The target is FmdE (molybdenum formylmethanofuran dehydrogenase operon), from Archaea.

Target sequence: MHVDEEFNGVVEFHGHVCPGLAIGYRVAKYVKGHCDKSEDEELVAIVENNSCSVDAIQRMLSCTFGKGNLIFKDYGKQVFTFYCMGDDKALRIYFKGKMPQRMGELQEKRSKNQLTAADQKELEGLRENYIQYILNANDDER

Starting minibinder sequence: RRRRRRSRRRRRRRRRRRRLTRRQIRRLAQFIHDVFERLDGDEDDDSSSSDGFTREEVDDFVIITWSLAALREALPDDDEAREIFALL

Co-folded model of the target and the binder:
Amino acid sequence: MHVDEEFNGVVEFHGHVCPGLAIGYRVAKYVKGHCDKSEDEELVAIVENNSCSVDAIQRMLSCTFGKGNLIFKDYGKQVFTFYCMGDDKALRIYFKGKMPQRMGELQEKRSKNQLTAADQKELEGLRENYIQYILNANDDER
Amino acid sequence: RRRRRRSRRRRRRRRRRRRLTRRQIRRLAQFIHDVFERLDGDEDDDSSSSDGFTREEVDDFVIITWSLAALREALPDDDEAREIFALL
């Protein structure tokens, strides 16, 4: 996987690579470039589901449960809200990309313990492609 | 001969480092969330072209930004919200 050292640090912190972690990485990277970070303890993050993406938020933005500047609202949405105290602004960010339908079907088979070895290999490839899509989409856009 | 008074005024604005309590931070987060939820459909309402509000897309990420001025205008009539935003 081709990514910068910052993403590698997030992966080491979380323990593996997943689509949610990639989404969180992109969100946190945007926030770092668009919020004044001179007062890191003054950045507040609100996350609306308990997913892998939250670890990227904690690792990259130092919005953590222990500091009290990471707030979880159990709304079941992958939506990220930030208040940038240094810039007196708020951001709301979400990913509107969709998981490939075939990937969802294979994950359903996995949950039912029906995943064949061929299905497993296919799922791994689709997962890697989806992660790569999330990580690299803005490289083409610039 | 030098004029340092403006530099000192800039530094005093850093009084926003005044600590919000954890309860105040959670309330601030809730106010901001409620504002976003209330304004989610306001893109169709042309009665007020909201200043300090922008929407952009980067790839499949949607980013919506509000300034403090826009947030203050959208706050509920709530003494706690008023107190918290006075510290900002």
């Amino acid at each position: 996987m081709h990514v910068d050292e910052e993403f590698n640090g997030v992966v080491e912190f979380h323990g593996h690579v997943c689509p949610g972690l990639a989404i969180g990485y992109r969100v946190a990277k945007y926030v770092k470039g668009h919020c004044d970070k001179s007062e890191d303890e003054e950045l507040v993050a609100i996350v609306e589901n308990n997913s892998c993406s939250v670890d990227a938020i904690q690792r990259m933005l130092s919005c953590t449960f222990g500091k009290g500047n990471l707030i979880f609202k159990d709304y079941g949405k992958q939506v990220f809200t930030f208040y940038c105290m240094g810039d007196d602004k708020a951001l709301r960010i979400y990913f509107k990309g969709k998981m490939p339908q075939r990937m969802g079907e294979l994950q359903e088979k996995r949950s039912k313990n029906q995943l064949t070895a061929a299905d497993q290999k296919e799922l791994e490839g689709l997962r890697e492609n989806y992660i790569q899509y999330i990580l690299n989409a803005n490289d083409d856009e610039r | 001969r030098r004029r340092r008074r403006r530099s000192r005024r800039r530094r005093r604005r850093r009084r926003r480092r005044r600590r919000l309590t954890r309860r105040q931070i959670r309330r601030l987060a809730q106010f901001i969330h409620d504002v976003f939820e209330r304004l989610d459909g306001d893109e169709d309402d042309d009665s007020s072209s909201s200043d300090g509000f922008t929407r952009e897309e980067v790839d499949d990420f949607v980013i919506i930004t509000w300034s403090l001025a826009a947030l203050r205008e959208a706050l509920p009539d709530d003494d706690e919200a008023r107190e918290i935003f006075a510290l900002l």

All structures and binding outcomes described here were predicted by computation, not measured.

## Trial 1: Arg55Trp and Phe61Tyr

In the starting binder, Arg55 grazed target Tyr94, while Phe61, on the second strand, nestled against target Ile23, Arg26, Val27 and Phe95. Swapping in tryptophan and tyrosine seemed unfavorable to predicted binding, so the starting design remained the current lead. Trp55 found no steady partner, and Tyr61 traded target Ile23 for Ile93. A hydroxyl may suit this largely oily patch poorly, though either swap could be responsible.

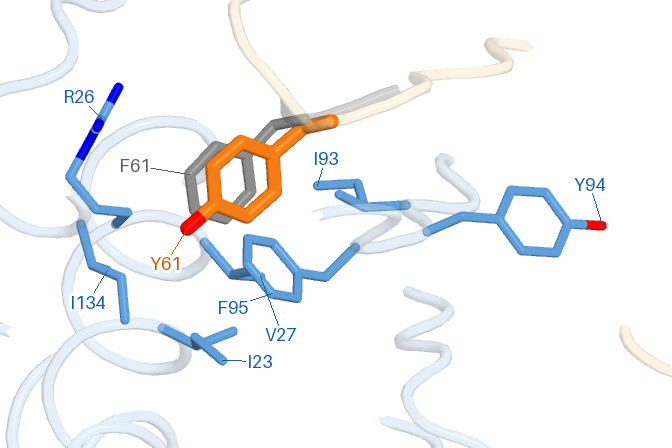
Phe61Tyr, with the old side chain in gray, the new one in orange and target residues, including Ile23, Val27, Ile93 and Phe95, in blue. These views use one predicted model apiece and draw its polar contacts as dashes; the text counts only contacts that most of the models share.

## Trial 2: Ser47Glu

Ser47Glu added a negative charge at a binder loop position with no stable target contact. The predicted binding verdict was neutral, and the swap was not kept. Glutamate found no partner either, which probably explains the indifference, although binder Asp59 stopped resting against target Asn138.

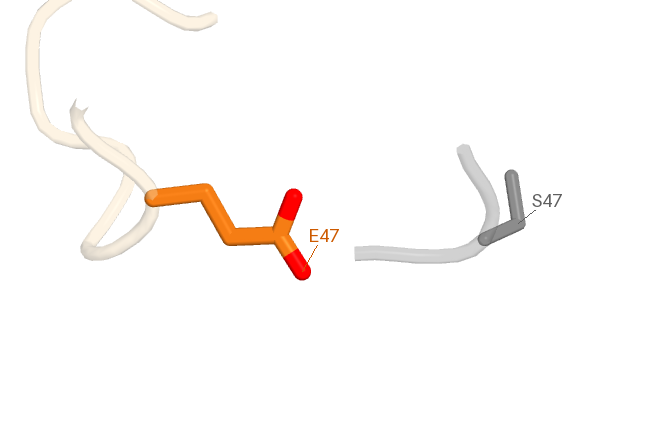
Ser47Glu, with the old binder laid onto the new pose and no target residue near enough to draw.

## Trial 3: Arg17Lys and Ser67Gly

Arg17, in the binder's first helix, formed a salt bridge with target Glu39, and Ser67, on the second strand, brushed target Asp88 and Lys89. The Arg17Lys and Ser67Gly variant was predicted to bind about equally well and was set aside. Gly67 stayed marginal and Lys17 lost the bridge, suggesting that this charge pair contributed little.

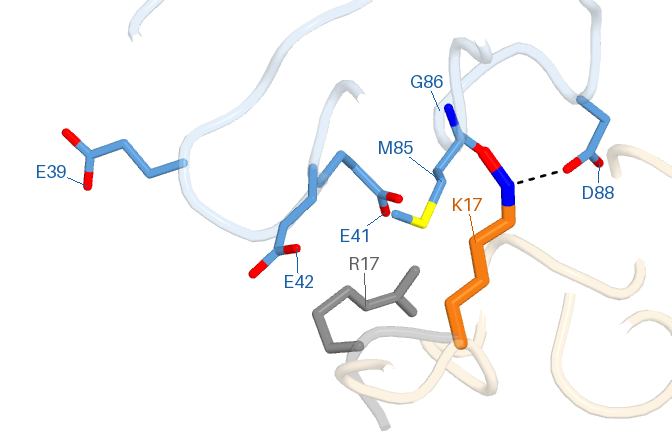
Arg17Lys near target Glu39, Glu41 and Glu42.

## Trial 4: Ala29Phe and Asp59Met

Ala29, in the binder's second helix, sat against target Ile46 and Ile71. Binder loop residue Asp59 paired with target Arg26, touched Ala137 and hydrogen-bonded to the backbone of Asn138. What the two swaps did to predicted binding was weaken it greatly, and both were dropped. The variant could not be placed reliably on the target. Phenylalanine may have crowded a tight spot, and methionine cannot form a salt bridge, but neither effect was isolated.

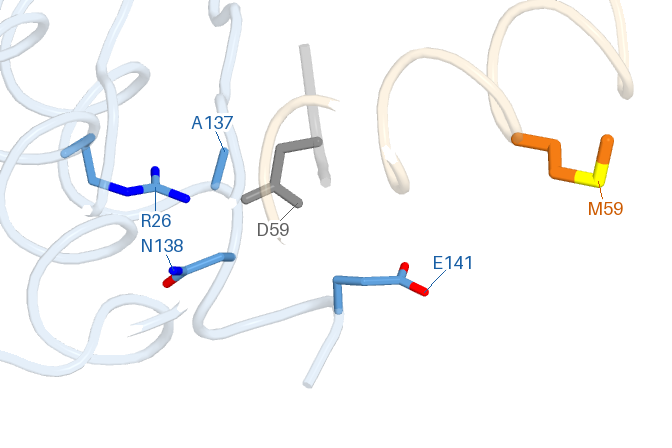
Asp59Met, laid onto the earlier design's pose, beside target Arg26, Ala137, Asn138 and Glu141.

## Trial 5: Glu56Ile

Glu56, on the binder's first strand, hydrogen-bonded to target Tyr30. Placed in the current lead, Glu56Ile seemed inconsequential for predicted binding and was not adopted. Isoleucine only skimmed Tyr30, so the hydrogen bond appeared dispensable in this setting.

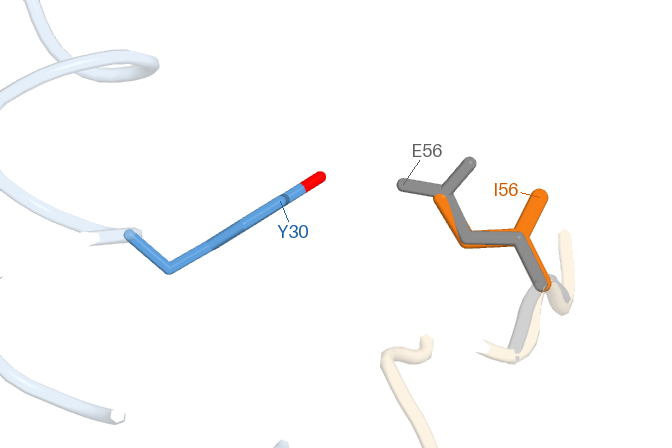
Glu56Ile beside target Tyr30.

## Trial 6: Leu71Met

Leu71, in the binder's third helix, made only glancing contact with target Tyr83 and Ala90. For Leu71Met, the computed binding verdict was favorable, and the variant became the current lead. Met71 settled against Ala90, while binder Glu37 lost its salt bridge to target Lys77. The longer, unbranched side chain probably reached a nonpolar surface that leucine could not quite cover.

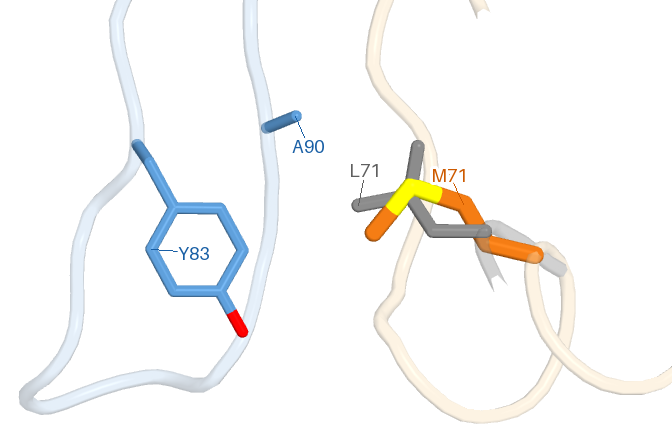
Leu71Met with target Tyr83 and Ala90.

## Trial 7: Glu57Val and Phe61Met

These swaps replaced binder Glu57, a first-strand residue salt-bridged to target Lys96, and Phe61, whose ring lay on the patch around target Ile23 and Phe95. The variant was predicted to bind worse and was discarded. Val57 hardly reached Lys96, Met61 exchanged target Ile23 and Phe95 for Tyr30 and Ile93, and binder Asp59 lost its bridge to target Arg26. Losing the ring, the charge pairs or both could explain the decline.

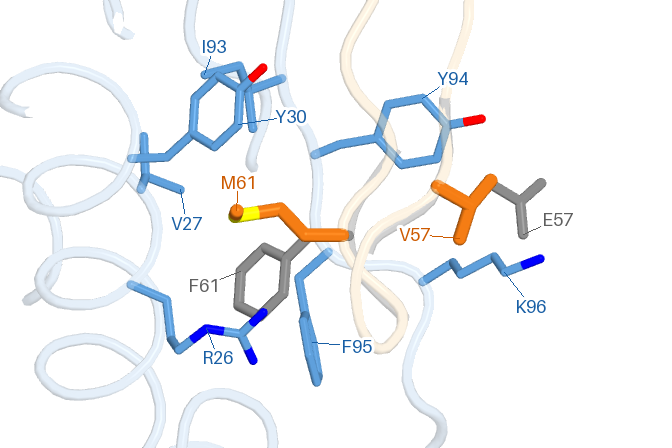
Phe61Met and Glu57Val among target Arg26, Val27, Tyr30, Ile93, Phe95 and Lys96.

## Trial 8: Arg15Tyr and Arg18Asn

Arg15, in the binder's first helix, had no lasting target contact, and loop residue Arg18 lightly touched target Met85. Swapping them for tyrosine and asparagine weakened predicted binding, so the current lead stood. Tyr15 stayed unengaged and Asn18 grazed target Glu41. The cost may have been indirect, since binder Leu20 came away from target Met85, and binder Ile25 from target Ile71.

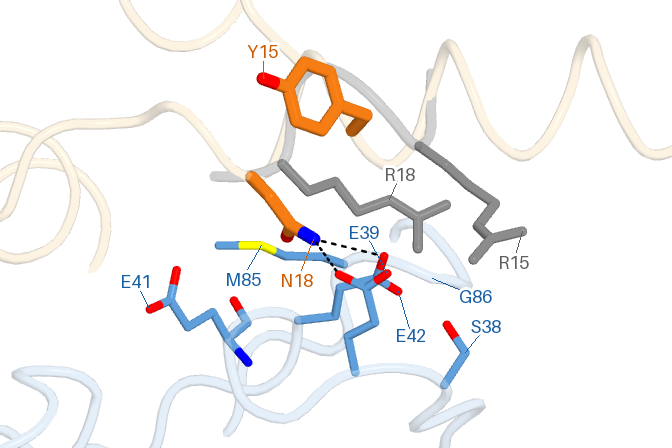
Arg18Asn and Arg15Tyr near target Glu39, Glu41 and Met85.

## Trial 9: Arg26Met

The binder's own Arg26, in the second helix, just reached target Ile71. Arg26Met appeared unfavorable to modelled binding and was not retained. Yet Met26 lay more fully against Ile71, and binder Gln30 gained a hydrogen bond to target Tyr75. These contacts do not explain the result.

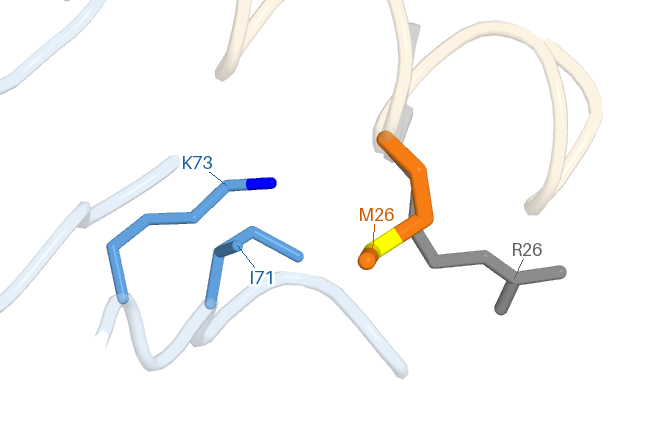
Binder Arg26Met beside target Ile71 and Lys73.

## Trial 10: Leu28Phe

Leu28, also in the binder's second helix, leaned on target Tyr83. Looking at Leu28Phe, the predicted binding verdict was unfavorable, and leucine stayed. Phe28 still met Tyr83 and binder Arg26 closed onto target Ile71, but binder Leu20 lost target Met85. The bulkier ring may have disturbed the neighboring fit.

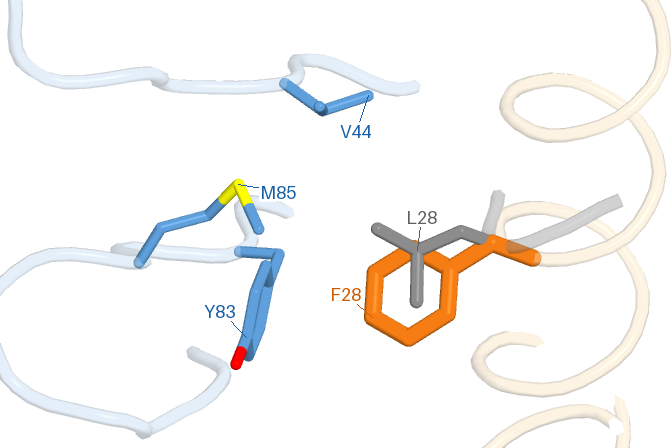
Leu28Phe with target Val44, Tyr83 and Met85.

## Trial 11: Phe36Leu

Farther along that helix, binder Phe36 covered target Thr81, Ala90, Leu91 and Arg92. The Phe36Leu variant was expected to bind worse and was passed over. Leu36 kept all but Thr81, and binder Glu37 moved its salt bridge from target Arg92 to Lys77. Leucine may have been too short to span the patch.

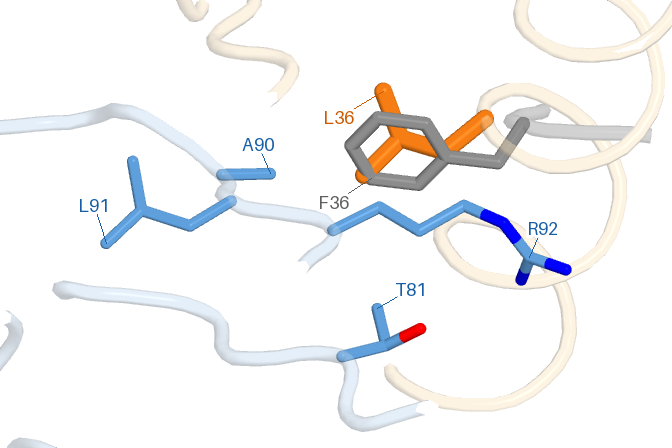
Phe36Leu against target Thr81, Ala90, Leu91 and Arg92.

## Trial 12: Phe36Met and Leu88Val

Phe36Met replaced the same ring over target Thr81, Ala90, Leu91 and Arg92, while Leu88Val shortened the binder's last residue, which touched target Tyr83. What the pair did to predicted binding was strengthen it, and both joined Met71 in the current lead.

Met36 retained the whole patch, and Val88 still touched Tyr83. Binder Glu37 switched partners just as it had with Leu36, so that shift alone is an unlikely explanation. Methionine may combine reach with a more adaptable shape than phenylalanine, but the credit cannot be divided between the swaps.

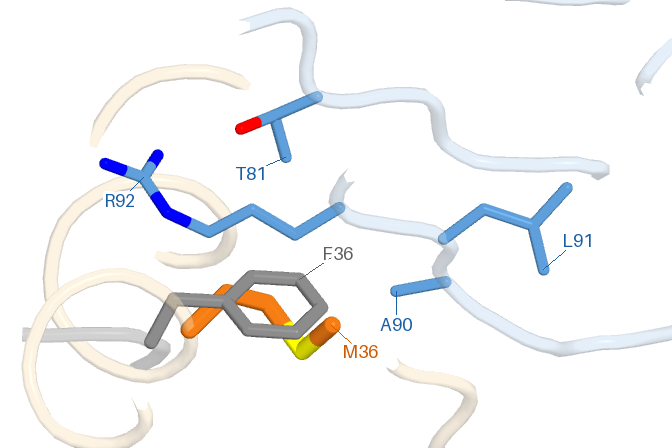
Phe36Met against target Thr81, Ala90, Leu91 and Arg92.

## Trial 13: Arg26Met and Glu56Ile

Two earlier swaps returned together, at binder Arg26, which brushed target Ile71, and binder Glu56, which hydrogen-bonded to target Tyr30. In the current lead, they seemed strongly unfavorable to predicted binding and were dropped. Met26 and binder Ile25 engaged Ile71, while Ile56 lost the hydrogen bond. Binder Arg22, Ile25 and Met36 also let go of target Gly66, Val44 and Leu91, respectively, hinting that the second helix sat less well.

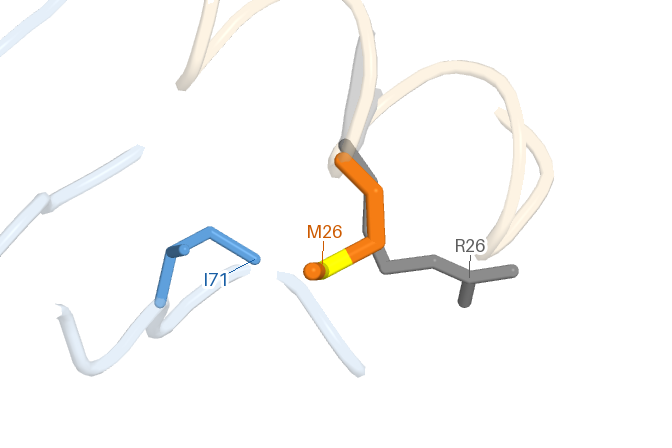
Binder Arg26Met next to target Ile71.

## Trial 14: Val35Ala and Ile64Thr

Val35, in the binder's second helix, had no steady target partner, while Ile64, on the second strand, paired backbone to backbone with target Arg92. For Val35Ala with Ile64Thr, the computed binding verdict was heavily unfavorable, and neither was kept. Ala35 remained unengaged and Thr64 preserved the backbone bond, but binder Glu37 and Asp40 no longer pressed against Arg92. Both swaps reduce hydrophobic character, which might have loosened the binder's own core.

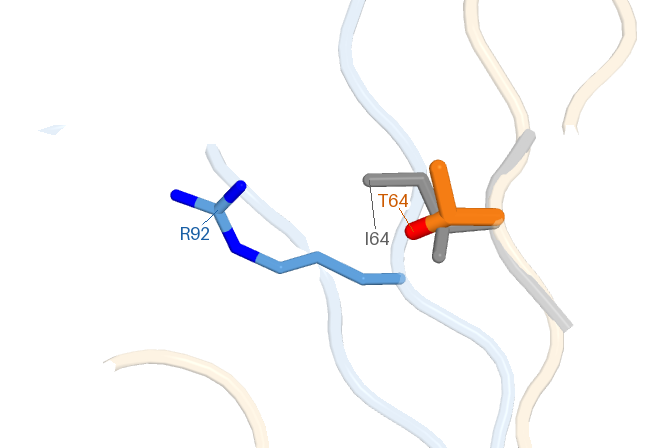
Ile64Thr beside target Arg92.

## Trial 15: Val58Thr and Trp66Met

On the binder's strands, Val58 made no persistent target contact and Trp66 shared a backbone hydrogen bond with target Ala90. The variant carrying threonine and methionine was predicted to bind worse, leaving the current lead unchanged. Met66 kept that bond, and Thr58 gained a backbone hydrogen bond to target Lys96. Target Arg92 exchanged binder Asp40 for bonds with His33 and Glu37, and binder Met36 lost target Thr81. The large tryptophan may have supported this region, though it was not swapped alone.

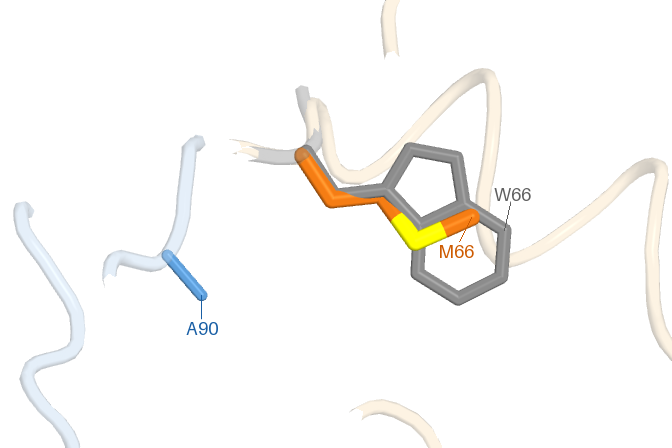
Trp66Met beside target Ala90.

## Trial 16: Asp45Leu and Glu57Val

Binder Asp45 lay in a loop without a regular target partner, and Glu57 formed its salt bridge with target Lys96. Swapping them for leucine and valine left predicted binding about as it was, and neither was carried forward. Leu45 stayed free, Val57 rested against Lys96, and binder Met36 again lost target Thr81, so that contact alone seems not to be decisive. Tolerance of Val57 here points toward Phe61Met as the likelier problem in trial 7.

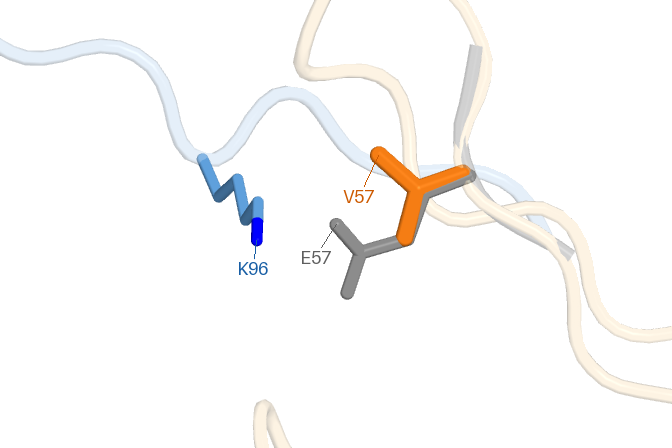
Glu57Val next to target Lys96.

## Trial 17: Arg18Lys and Glu56Pro

In the current lead, Arg18 had no stable target contact, and Glu56 still hydrogen-bonded to target Tyr30. Arg18Lys with Glu56Pro seemed unfavorable to predicted binding and was set aside. Lys18 grazed target Met85, and Pro56 lost touch with Tyr30. Since isoleucine had given up the same bond harmlessly in trial 5, proline's rigid backbone may have strained the strand, though lysine could have contributed.

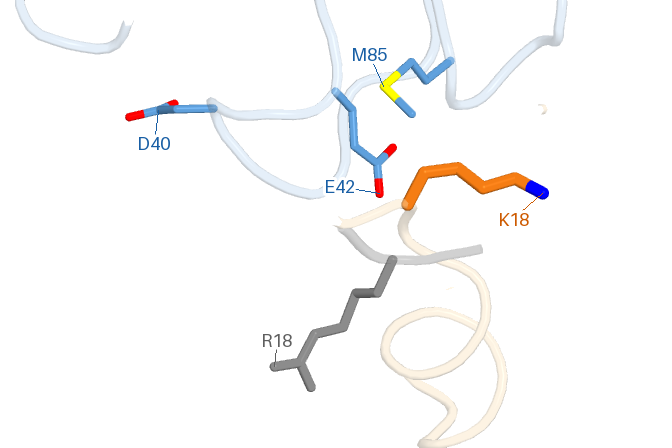
Arg18Lys near target Asp40, Glu42 and Met85.

## Trial 18: Arg22Tyr and Asp60Tyr

Arg22, in the binder's second helix, hydrogen-bonded to the backbone of target Gly66. Binder loop residue Asp60 lay against target Phe95 and Gly97, paired with the backbone of Lys96 and hydrogen-bonded to Tyr133. With tyrosine at both positions, the predicted binding verdict was sharply unfavorable, and the current lead held. No trustworthy arrangement of the complex emerged. Bulky rings may have disrupted either polar anchor, or both.

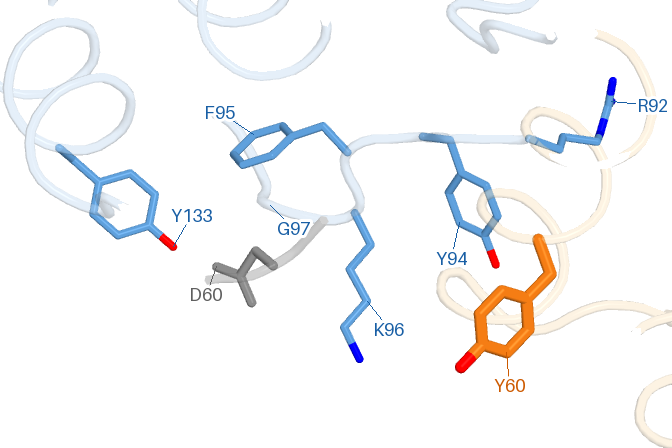
Asp60Tyr, laid onto the earlier design's pose, near target Phe95, Lys96, Gly97 and Tyr133.

## The final design

The best design came from trial 12. It carried Phe36Met, Leu71Met and Leu88Val and was predicted to bind far better than the start, although Met71's contact with target Ala90 was no longer steady.

Final sequence: RRRRRRSRRRRRRRRRRRRLTRRQIRRLAQFIHDVMERLDGDEDDDSSSSDGFTREEVDDFVIITWSLAAMREALPDDDEAREIFALV

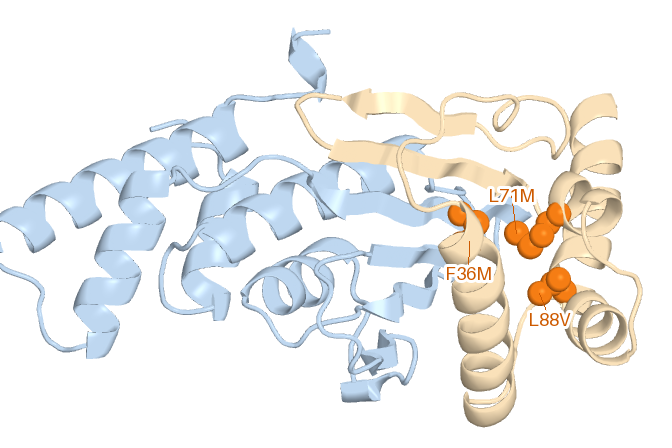
The whole final complex, with the target in pale blue, the binder in pale orange and side chains that differ from the start as orange spheres.

## What this target wants

The predictions favor a binder that pairs a strand with the target's backbone and lays a helix across the adjoining nonpolar surface. Binder Val62, Ile64 and Trp66 supplied the pairing, with target Tyr94, Arg92 and Ala90. Nearby, phenylalanine looked best among the residues tried at binder position 61, while Asp59 and Asp60 offered short, acidic partners for target Arg26 and Tyr133.

On the binder's helix, Ile25, Leu28, the small Ala29 and Ile32 formed a hydrophobic face, flanked by polar contacts from Arg22, His33 and Glu37. The predicted gains came with flexible methionine at 71, and at 36 alongside valine at 88. The salt bridges from binder positions 17 and 57 appeared optional.

The predictions argue against phenylalanine at binder position 28, leucine at 36 and methionine at 26. Paired swaps also suggest caution about adding bulk at 29, replacing the polar anchors at 22, 59 and 60, putting proline at 56, or reducing hydrophobic bulk at 35, 64 and 66.